# Redesigning a minibinder for a PTS EIIA domain, swap by swap

The target is a PTS EIIA type-2 domain-containing protein from Enterococcaceae.

Target sequence: MDDFEFLPDLIYSNLLVADQKEAINLLAELLEENGLVGGDYKKDVLSREEVFPTGIVVKSGAIAIPHARSSKVFGNGVAVGILEKPVSFHSMEDCNAEIDVEIIMLLAISESDKQLKMLQTIMKMLSKEEFILLLKEKESKEEIAQLLNSFL

Starting binder: QKLTEEEVDRLIIEMGREILRYLREKGIEFRVARNLERALRRGDAAAAAFFIVVIAAQLYEYYKREQQ

The predicted pose of the binder on its target:
């Protein structure tokens, strides 16, 4: 059925970046290093984020879920960055509004049904009021992966 | 057995249209619905999928509050 898992090798447990572009570049580089995307995937993601921003505010914080439909996706994966310092993204509800996100989940999923299912899983995570706080309390990428996988 | 990527995209677009119609019929106004409409006009199933999932979560919270 669905054999997807969140991998520690695709997680930054404490990522310090200056802005959205650097964050997306570094997360896309993790995906590329693991054979999941081509080198220009980051350009597709950045372009998509300008048109359809993905910033989401919930009770315990804010996240972004950048993604793009792209021929440069070779396998399914999600790169996760726990940000040491929040990074500005635009709100998916209002593209003119900026929000400070604390978590970035960069999707690389080529199959539409699997992308839909992953988005549903992420929204399930966000429905737990403590999710962002619990995620930020983890000290290692292995513990982060374990928490994320508990939602699959 | 499996649906093709094009067939899945088509189903996503139809789902988005049904959701917008449902919101209109119920008189429910979510700001994110404008972005779903934009995605549907562009035929962008990936963007539509994102906004569909968000709207479903907002509907869940909307109806949960009505039960309280």
């Amino acid at each position: 059925m669905d054999d997807f898992e969140f991998l520690p090798d695709l997680i930054y447990s404490n990522l310090l970046v200056a802005d959205q572009k650097e964050a997306i570049n570094l997360l896309a580089e993790l995906l590329e290093e693991n054979g999941l995307v081509g080198g220009d995937y980051k350009k597709d993601v950045l372009s998509r984020e300008e048109v359809f921003p993905t910033g989401i505010v919930v009770k315990s914080g804010a996240i972004a879920i950048p993604h793009a439909r792209s021929s440069k996706v070779f396998g399914n994966g999600v790169a996760v960055g726990i940000l040491e310092k929040p990074v500005s993204f635009h709100s998916m509800e209002d593209c003119n509004a900026e929000i400070d996100v604390e978590i970035i989940m960069l999707l690389a999923i080529s199959e539409s049904d699997k992308q839909l299912k992953m988005l549903q899983t992420i929204m399930k995570m966000l429905s737990k009021e403590e999710f962002i706080l619990l995620l930020k309390e983890k000290e290692s990428k292995e513990e982060i992966a374990q928490l994320l996988n508990s939602f699959l | 057995q499996k649906l093709t990527e094009e067939e899945v995209d088509r189903l996503i677009i139809e789902m988005g249209r049904e959701i917008l119609r449902y919101l209109r019929e119920k008189g429910i106004e979510f700001r994110v619905a404008r972005n779903l409409e934009r995605a549907l006009r562009r035929g962008d199933a990936a963007a539509a999928a994102f906004f569909i999932v968000v709207i479903a979560a907002q509907l869940y919270e909307y109806y949960k509050r009505e039960q309280q």

Nothing here comes from an experiment: every structure and every outcome is a computed prediction.

## D9W

Swapping D9 for tryptophan in the binder's first helix is predicted to diminish binding. The aspartate forms a salt bridge with target R69 and a hydrogen bond with target S112. A bulky, neutral ring cannot replace that charge pairing, a plausible cost, though this design cannot be placed reliably on the target. The starting binder remains the template, the best design so far and the base for further swaps.

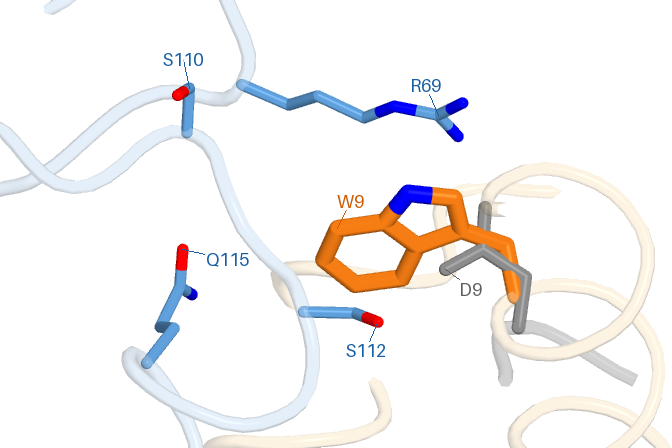
D9W near target R69 and S112, with the old side chain in gray, the new one in orange and target residues in blue. Each close-up shows one of several predicted models, with close polar atoms joined by dashes; the text counts only contacts that most of the models share.

## R31Y, N35V, F51A and V53H

This design is predicted to bind far worse. In the template's second helix, R31 pairs with target D94 and N35 hydrogen-bonds to the backbone of target M92. In its third, F51 rests against target F52 and M92, and V53 against target L116, L119, Q120 and M123. Polar and hydrophobic contacts are disturbed together and the new arrangement is uncertain, so no single swap takes the blame.

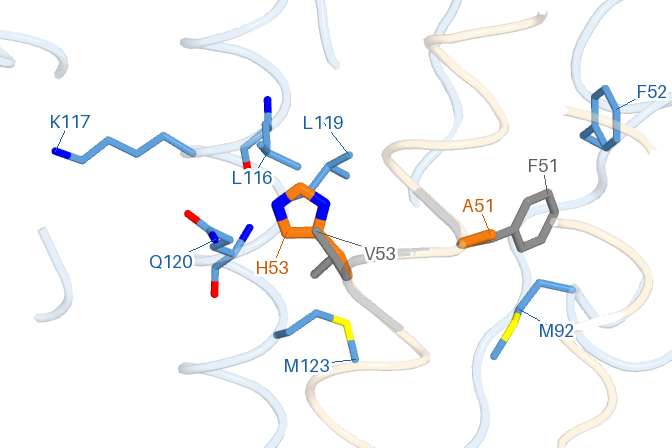
V53H and F51A, laid onto the template's pose, near target F52, M92, L119 and M123.

## R38F

Phenylalanine at binder position 38, in helix 2, leaves predicted binding about the same. The arginine's hydrogen bond to the backbone of target V51 disappears, but the ring still meets target F52. Aromatic contact may make up for the lost bond. The template keeps R38.

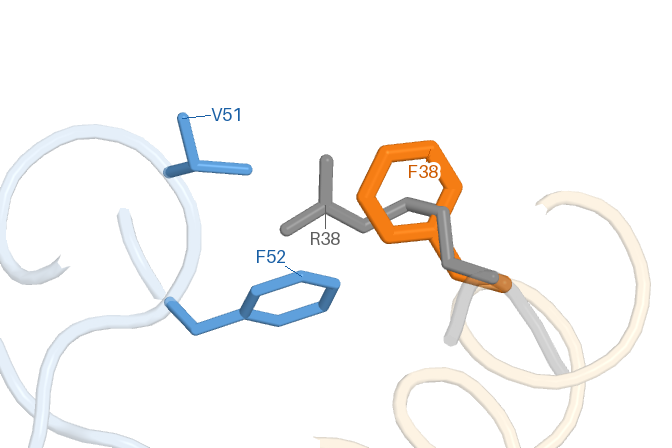
R38F beside target V51 and F52.

## A46D

A46D, early in helix 3, is predicted to boost binding. The alanine only grazes target R48, H67, R69 and Q115, a polar patch rich in positive charge. Aspartate reaches R69 and forms a salt bridge, the likely source of the gain. Binder F50 also picks up contact with target I65. This design becomes the template.

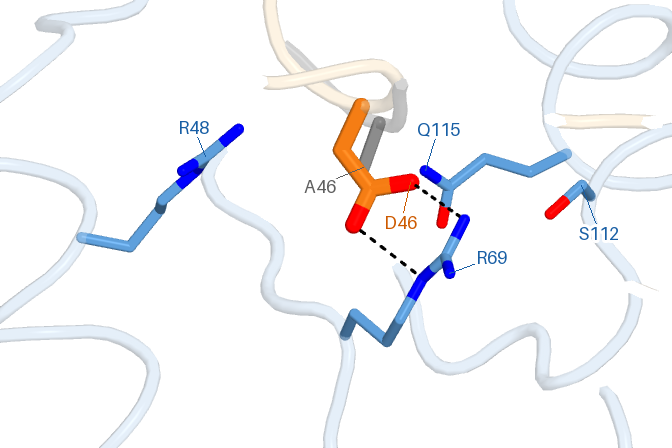
A46D among target R48, R69 and Q115.

## E5R

With arginine replacing E5 in helix 1, the design is predicted to bind worse. The glutamate's hydrogen bond to target S112 is lost, and the arginine lies against target R69. Repulsion between these positive charges probably adds to the cost, and E5 stays.

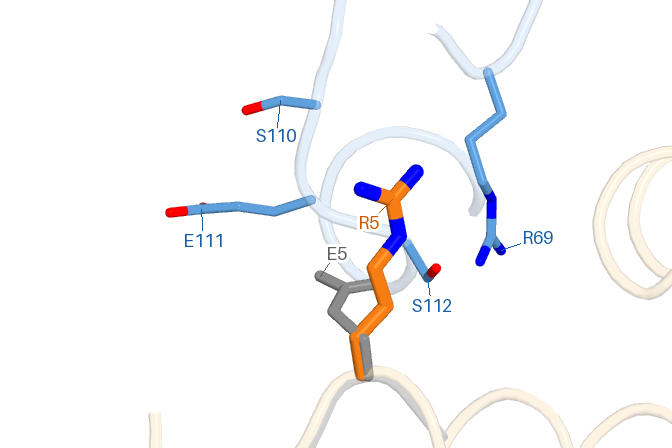
E5R near target R69, E111 and S112.

## A47D

A47D, in helix 3, is predicted to diminish binding sharply. The alanine sits against the ring of target F52, while the aspartate design has no dependable placement. Pressing a charge onto an aromatic face likely strips away its water without compensation. Aspartate suits binder position 46, but one step along the helix the surroundings differ.

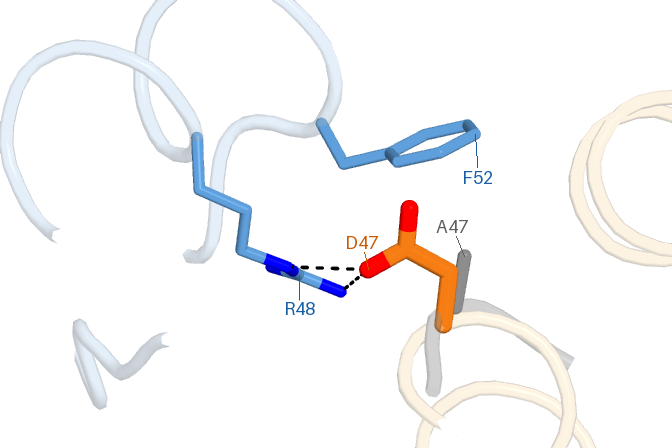
A47D next to target R48 and F52.

## E5S, R42W, A49V and F50I

Together, these swaps give a design predicted to bind much worse. Binder S5 lacks the hydrogen bond to target S112, and W42 loses the arginine's contact with target F52. Binder I50 still reaches target I65, M92 and L119 and adds H67, but gives up T54 and I56. Closer contact between binder V49 and target L116 and L119 does not rescue the combination, whose individual effects cannot be separated.

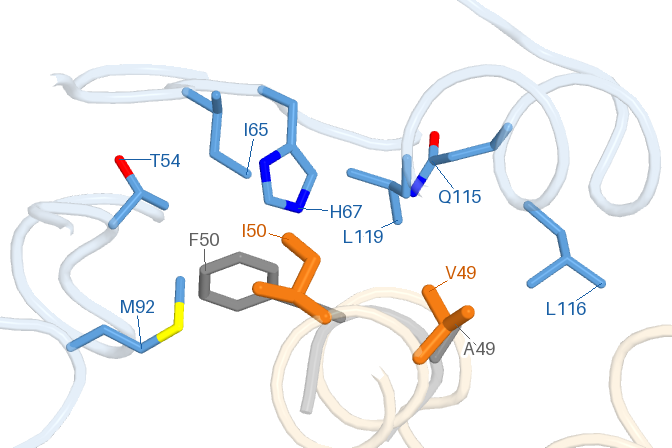
F50I and A49V with target T54, I65, M92, L116 and L119.

## A57M

Predicted binding hardly changes with A57M in helix 3. The longer, flexible methionine settles against target M123, which alanine only brushes. That hydrophobic contact apparently adds too little here, and the template is unchanged.

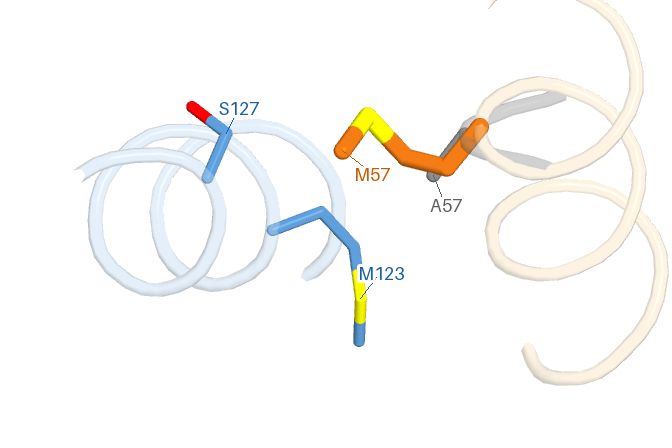
A57M near target M123 and S127.

## D46Q

The D46Q design is predicted to bind about as well as the template. Glutamine gives up the salt bridge with target R69 but hydrogen-bonds to that residue's backbone and to target Q115, while also touching target R48, H67 and A68. This patch seems to accept either a charge partner or a neutral hydrogen-bonding group. D46 is retained.

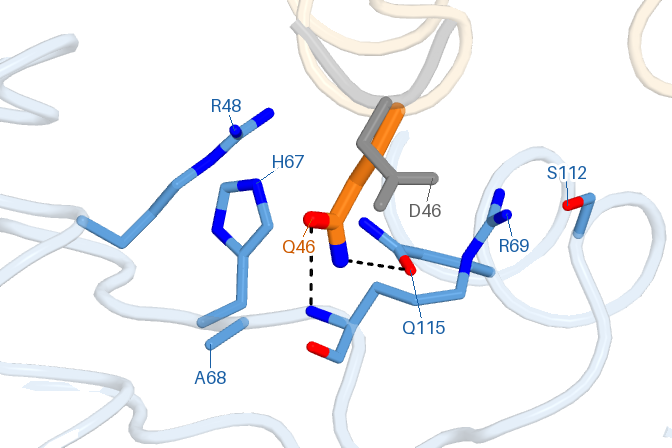
D46Q among target R48, H67, A68, R69 and Q115.

## V53H

On its own, V53H is predicted to diminish binding greatly. Valine faces the largely hydrophobic stretch of target helix bearing L116, L119, Q120 and M123. Histidine may be too large or too polar for that spot, although the modelled complex is too uncertain to tell. This swap could have been enough to sink the earlier combination containing it.

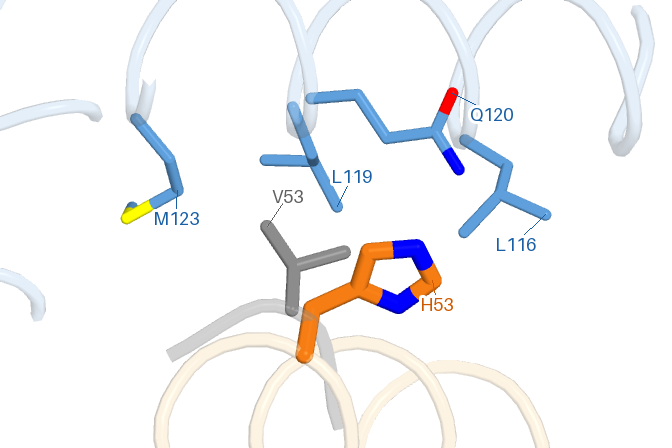
V53H facing target L116, L119, Q120 and M123.

## F50T

Replacing F50 in helix 3 with threonine yields a design predicted to bind worse. The phenylalanine spans target T54, I56, I65, M92 and L119. Threonine reaches only target M92 and H67, hydrogen-bonding to the latter. The new bond seems a poor trade for a ring that fills a mostly hydrophobic pocket.

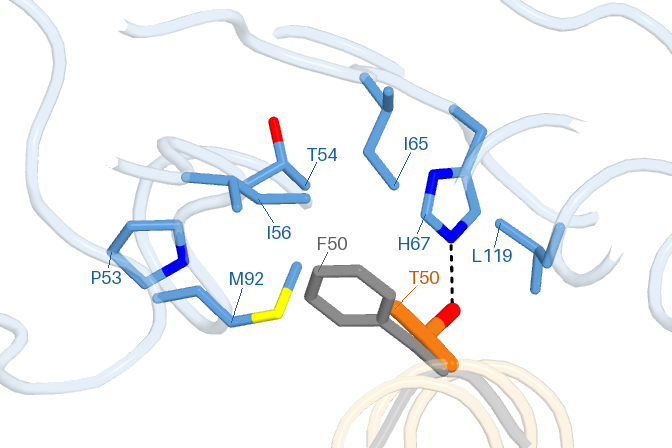
F50T amid target T54, I56, I65, H67, M92 and L119.

## V53A

Trimming V53 to alanine is predicted to boost binding by a large margin. Alanine keeps contact with target L119 and Q120 and lets go of L116 and M123, while binder Q58 loses its hydrogen bond to target E93. The gains appear in helix 1, where binder V8, I12 and M15 now meet target D113, S112 and L116, respectively.

A smaller side chain may let the whole binder settle closer, which would also fit the result with histidine. This is the new template, carrying A46D and V53A.

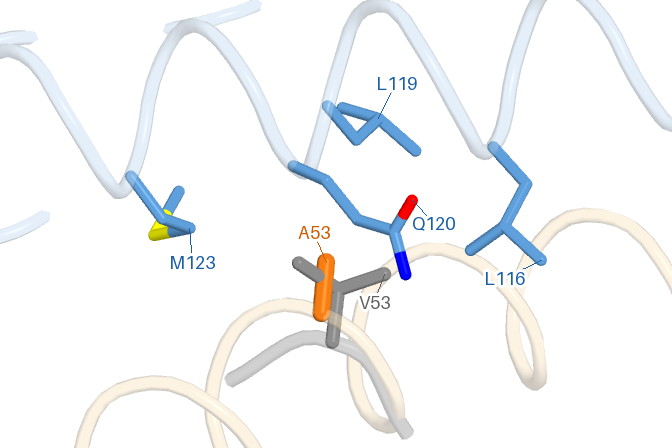
V53A facing target L116, L119, Q120 and M123.

## I12Y

I12Y, in helix 1, makes little difference to predicted binding. Where isoleucine touches target S112, tyrosine hydrogen-bonds to its backbone and leans on target L116. Binder K2 also gains a salt bridge with target E111. Losses may offset this: binder D9 no longer bonds to target S112, and binder N35 and A49 ease away from target E93 and L116. The swap is not adopted here.

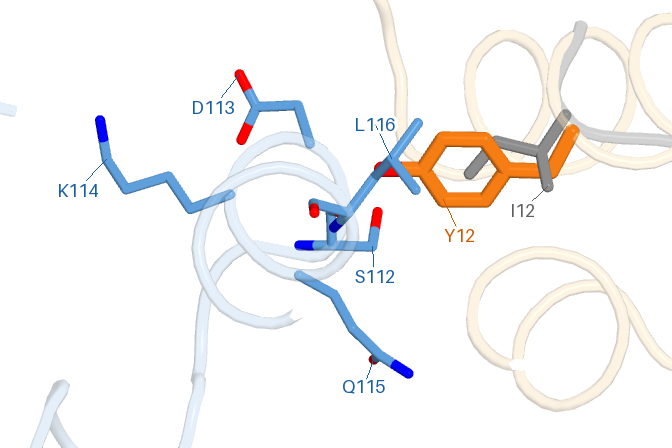
I12Y alongside target S112, D113 and L116.

## E5H, D9N, D44V and F50Y

This set is predicted to diminish binding severely. It removes the acids behind the salt bridges from binder D9 to target R69 and from binder loop residue D44 to target R48, along with binder E5, which hydrogen-bonds to target S112. It also adds a hydroxyl to the ring occupying the hydrophobic pocket. Any of these could hurt, and no trustworthy bound structure emerges to distinguish them.

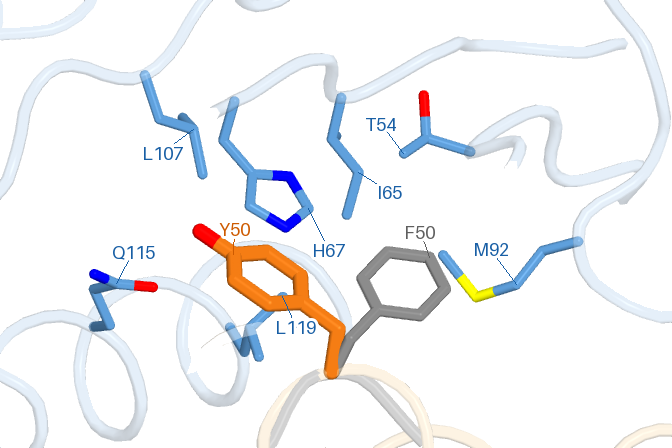
F50Y amid target T54, I65, H67, M92 and L119.

## I13L, M15R, D46Q and V54A

The design with these swaps is predicted to bind worse. Binder R15 only skims target L116, where methionine fits closely, and A54 keeps target M92 but loses M123. Binder position 13 has no lasting target contact either way, while E5 loses its hydrogen bonds to target S112.

Binder Q46 again bonds to target R69 and Q115. Since that swap was neutral on the previous template, the thinner hydrophobic contacts are likelier culprits, though neither is tested alone.

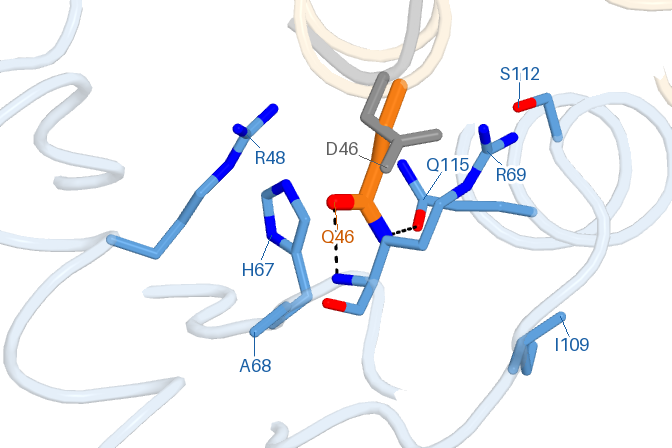
D46Q with target R48, H67, R69 and Q115.

## I12Y, N35Q, A56G and A57M

The design with these swaps is predicted to bind better. Binder Y12 again bonds to the backbone of target S112 and touches L116, and binder M57 extends beyond target M123 to L126. Binder Q35 stays against target E93 but loses asparagine's hydrogen bonds to the target backbone, while G56 makes no stable contact. Elsewhere, binder K2, V32 and I52 gain contacts with target E111, M92 and L116, respectively.

I12Y and A57M were each neutral alone, the latter before V53A, so the gain cannot be assigned to one swap. The whole set enters the template.

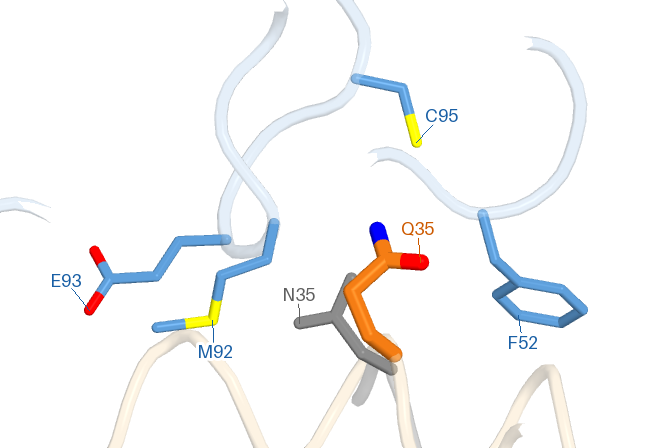
N35Q near target F52, M92 and E93.

## E5L, V32A, R38V and Q58I

These swaps are predicted to diminish binding steeply. Binder V38 loses arginine's hold on target V51 and F52, and A32 withdraws from target M92 and nearly from E93. Binder positions 5 and 58 have little contact before or after.

Binder D46 gains polar partners, but A39, F50 and V54 lose contact with target F52, T54 and M92, respectively. Shortening the helix 2 side chains may loosen that side of the interface. The template stands.

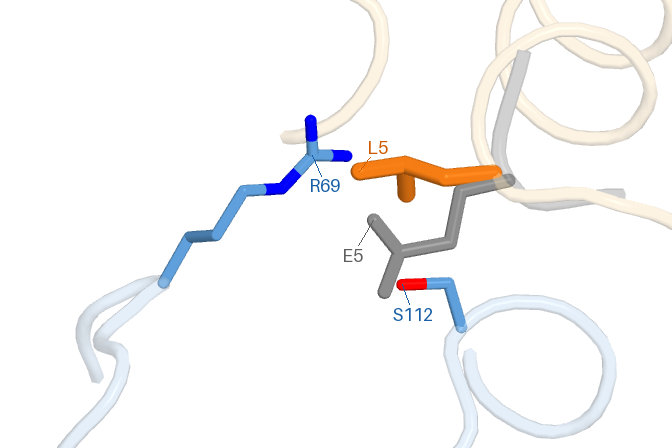
E5L near target R69 and S112.

## The final design

The best design carries I12Y, N35Q, A46D, V53A, A56G and A57M. It is predicted to bind far better than the starting binder, with a confidently modelled interface.

Final sequence: QKLTEEEVDRLYIEMGREILRYLREKGIEFRVARQLERALRRGDADAAAFFIAVIGMQLYEYYKREQQ

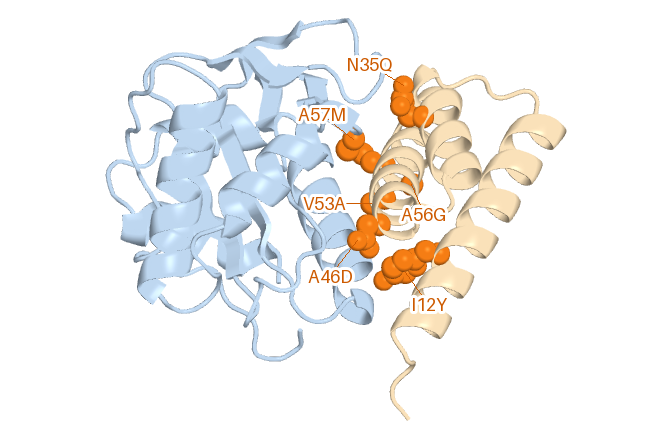
The final complex, with the target in pale blue, the binder in pale orange and side chains that differ from the start as orange spheres.

## What this target wants from a binder

The predictions favor a hydrophobic center on binder helix 3, with side chains sized to fit. Binder F50 fills the pocket lined by target T54, I56, I65, H67, M92 and L119, while binder F51, V54 and M57 cover target F52, M92, M123 and L126. Position 53 does best when small: alanine there gives the largest predicted gain.

Around that center, the favored design sets binder Y12 and M15 against target L116, binder V32 against target M92, and the long side chains of binder R38 and R42 against target F52. Phenylalanine serves about equally at 38. Acidic binder residues answer the target's arginines, D9 and D46 for R69 and D44 for R48, with glutamine a comparable option at 46.

The predictions argue against arginine at binder position 5, tryptophan at 9, aspartate at 47, a small polar residue at 50 and histidine at 53. Extra contacts at one position do not guarantee better predicted binding, so each swap is best judged by how the whole interface responds.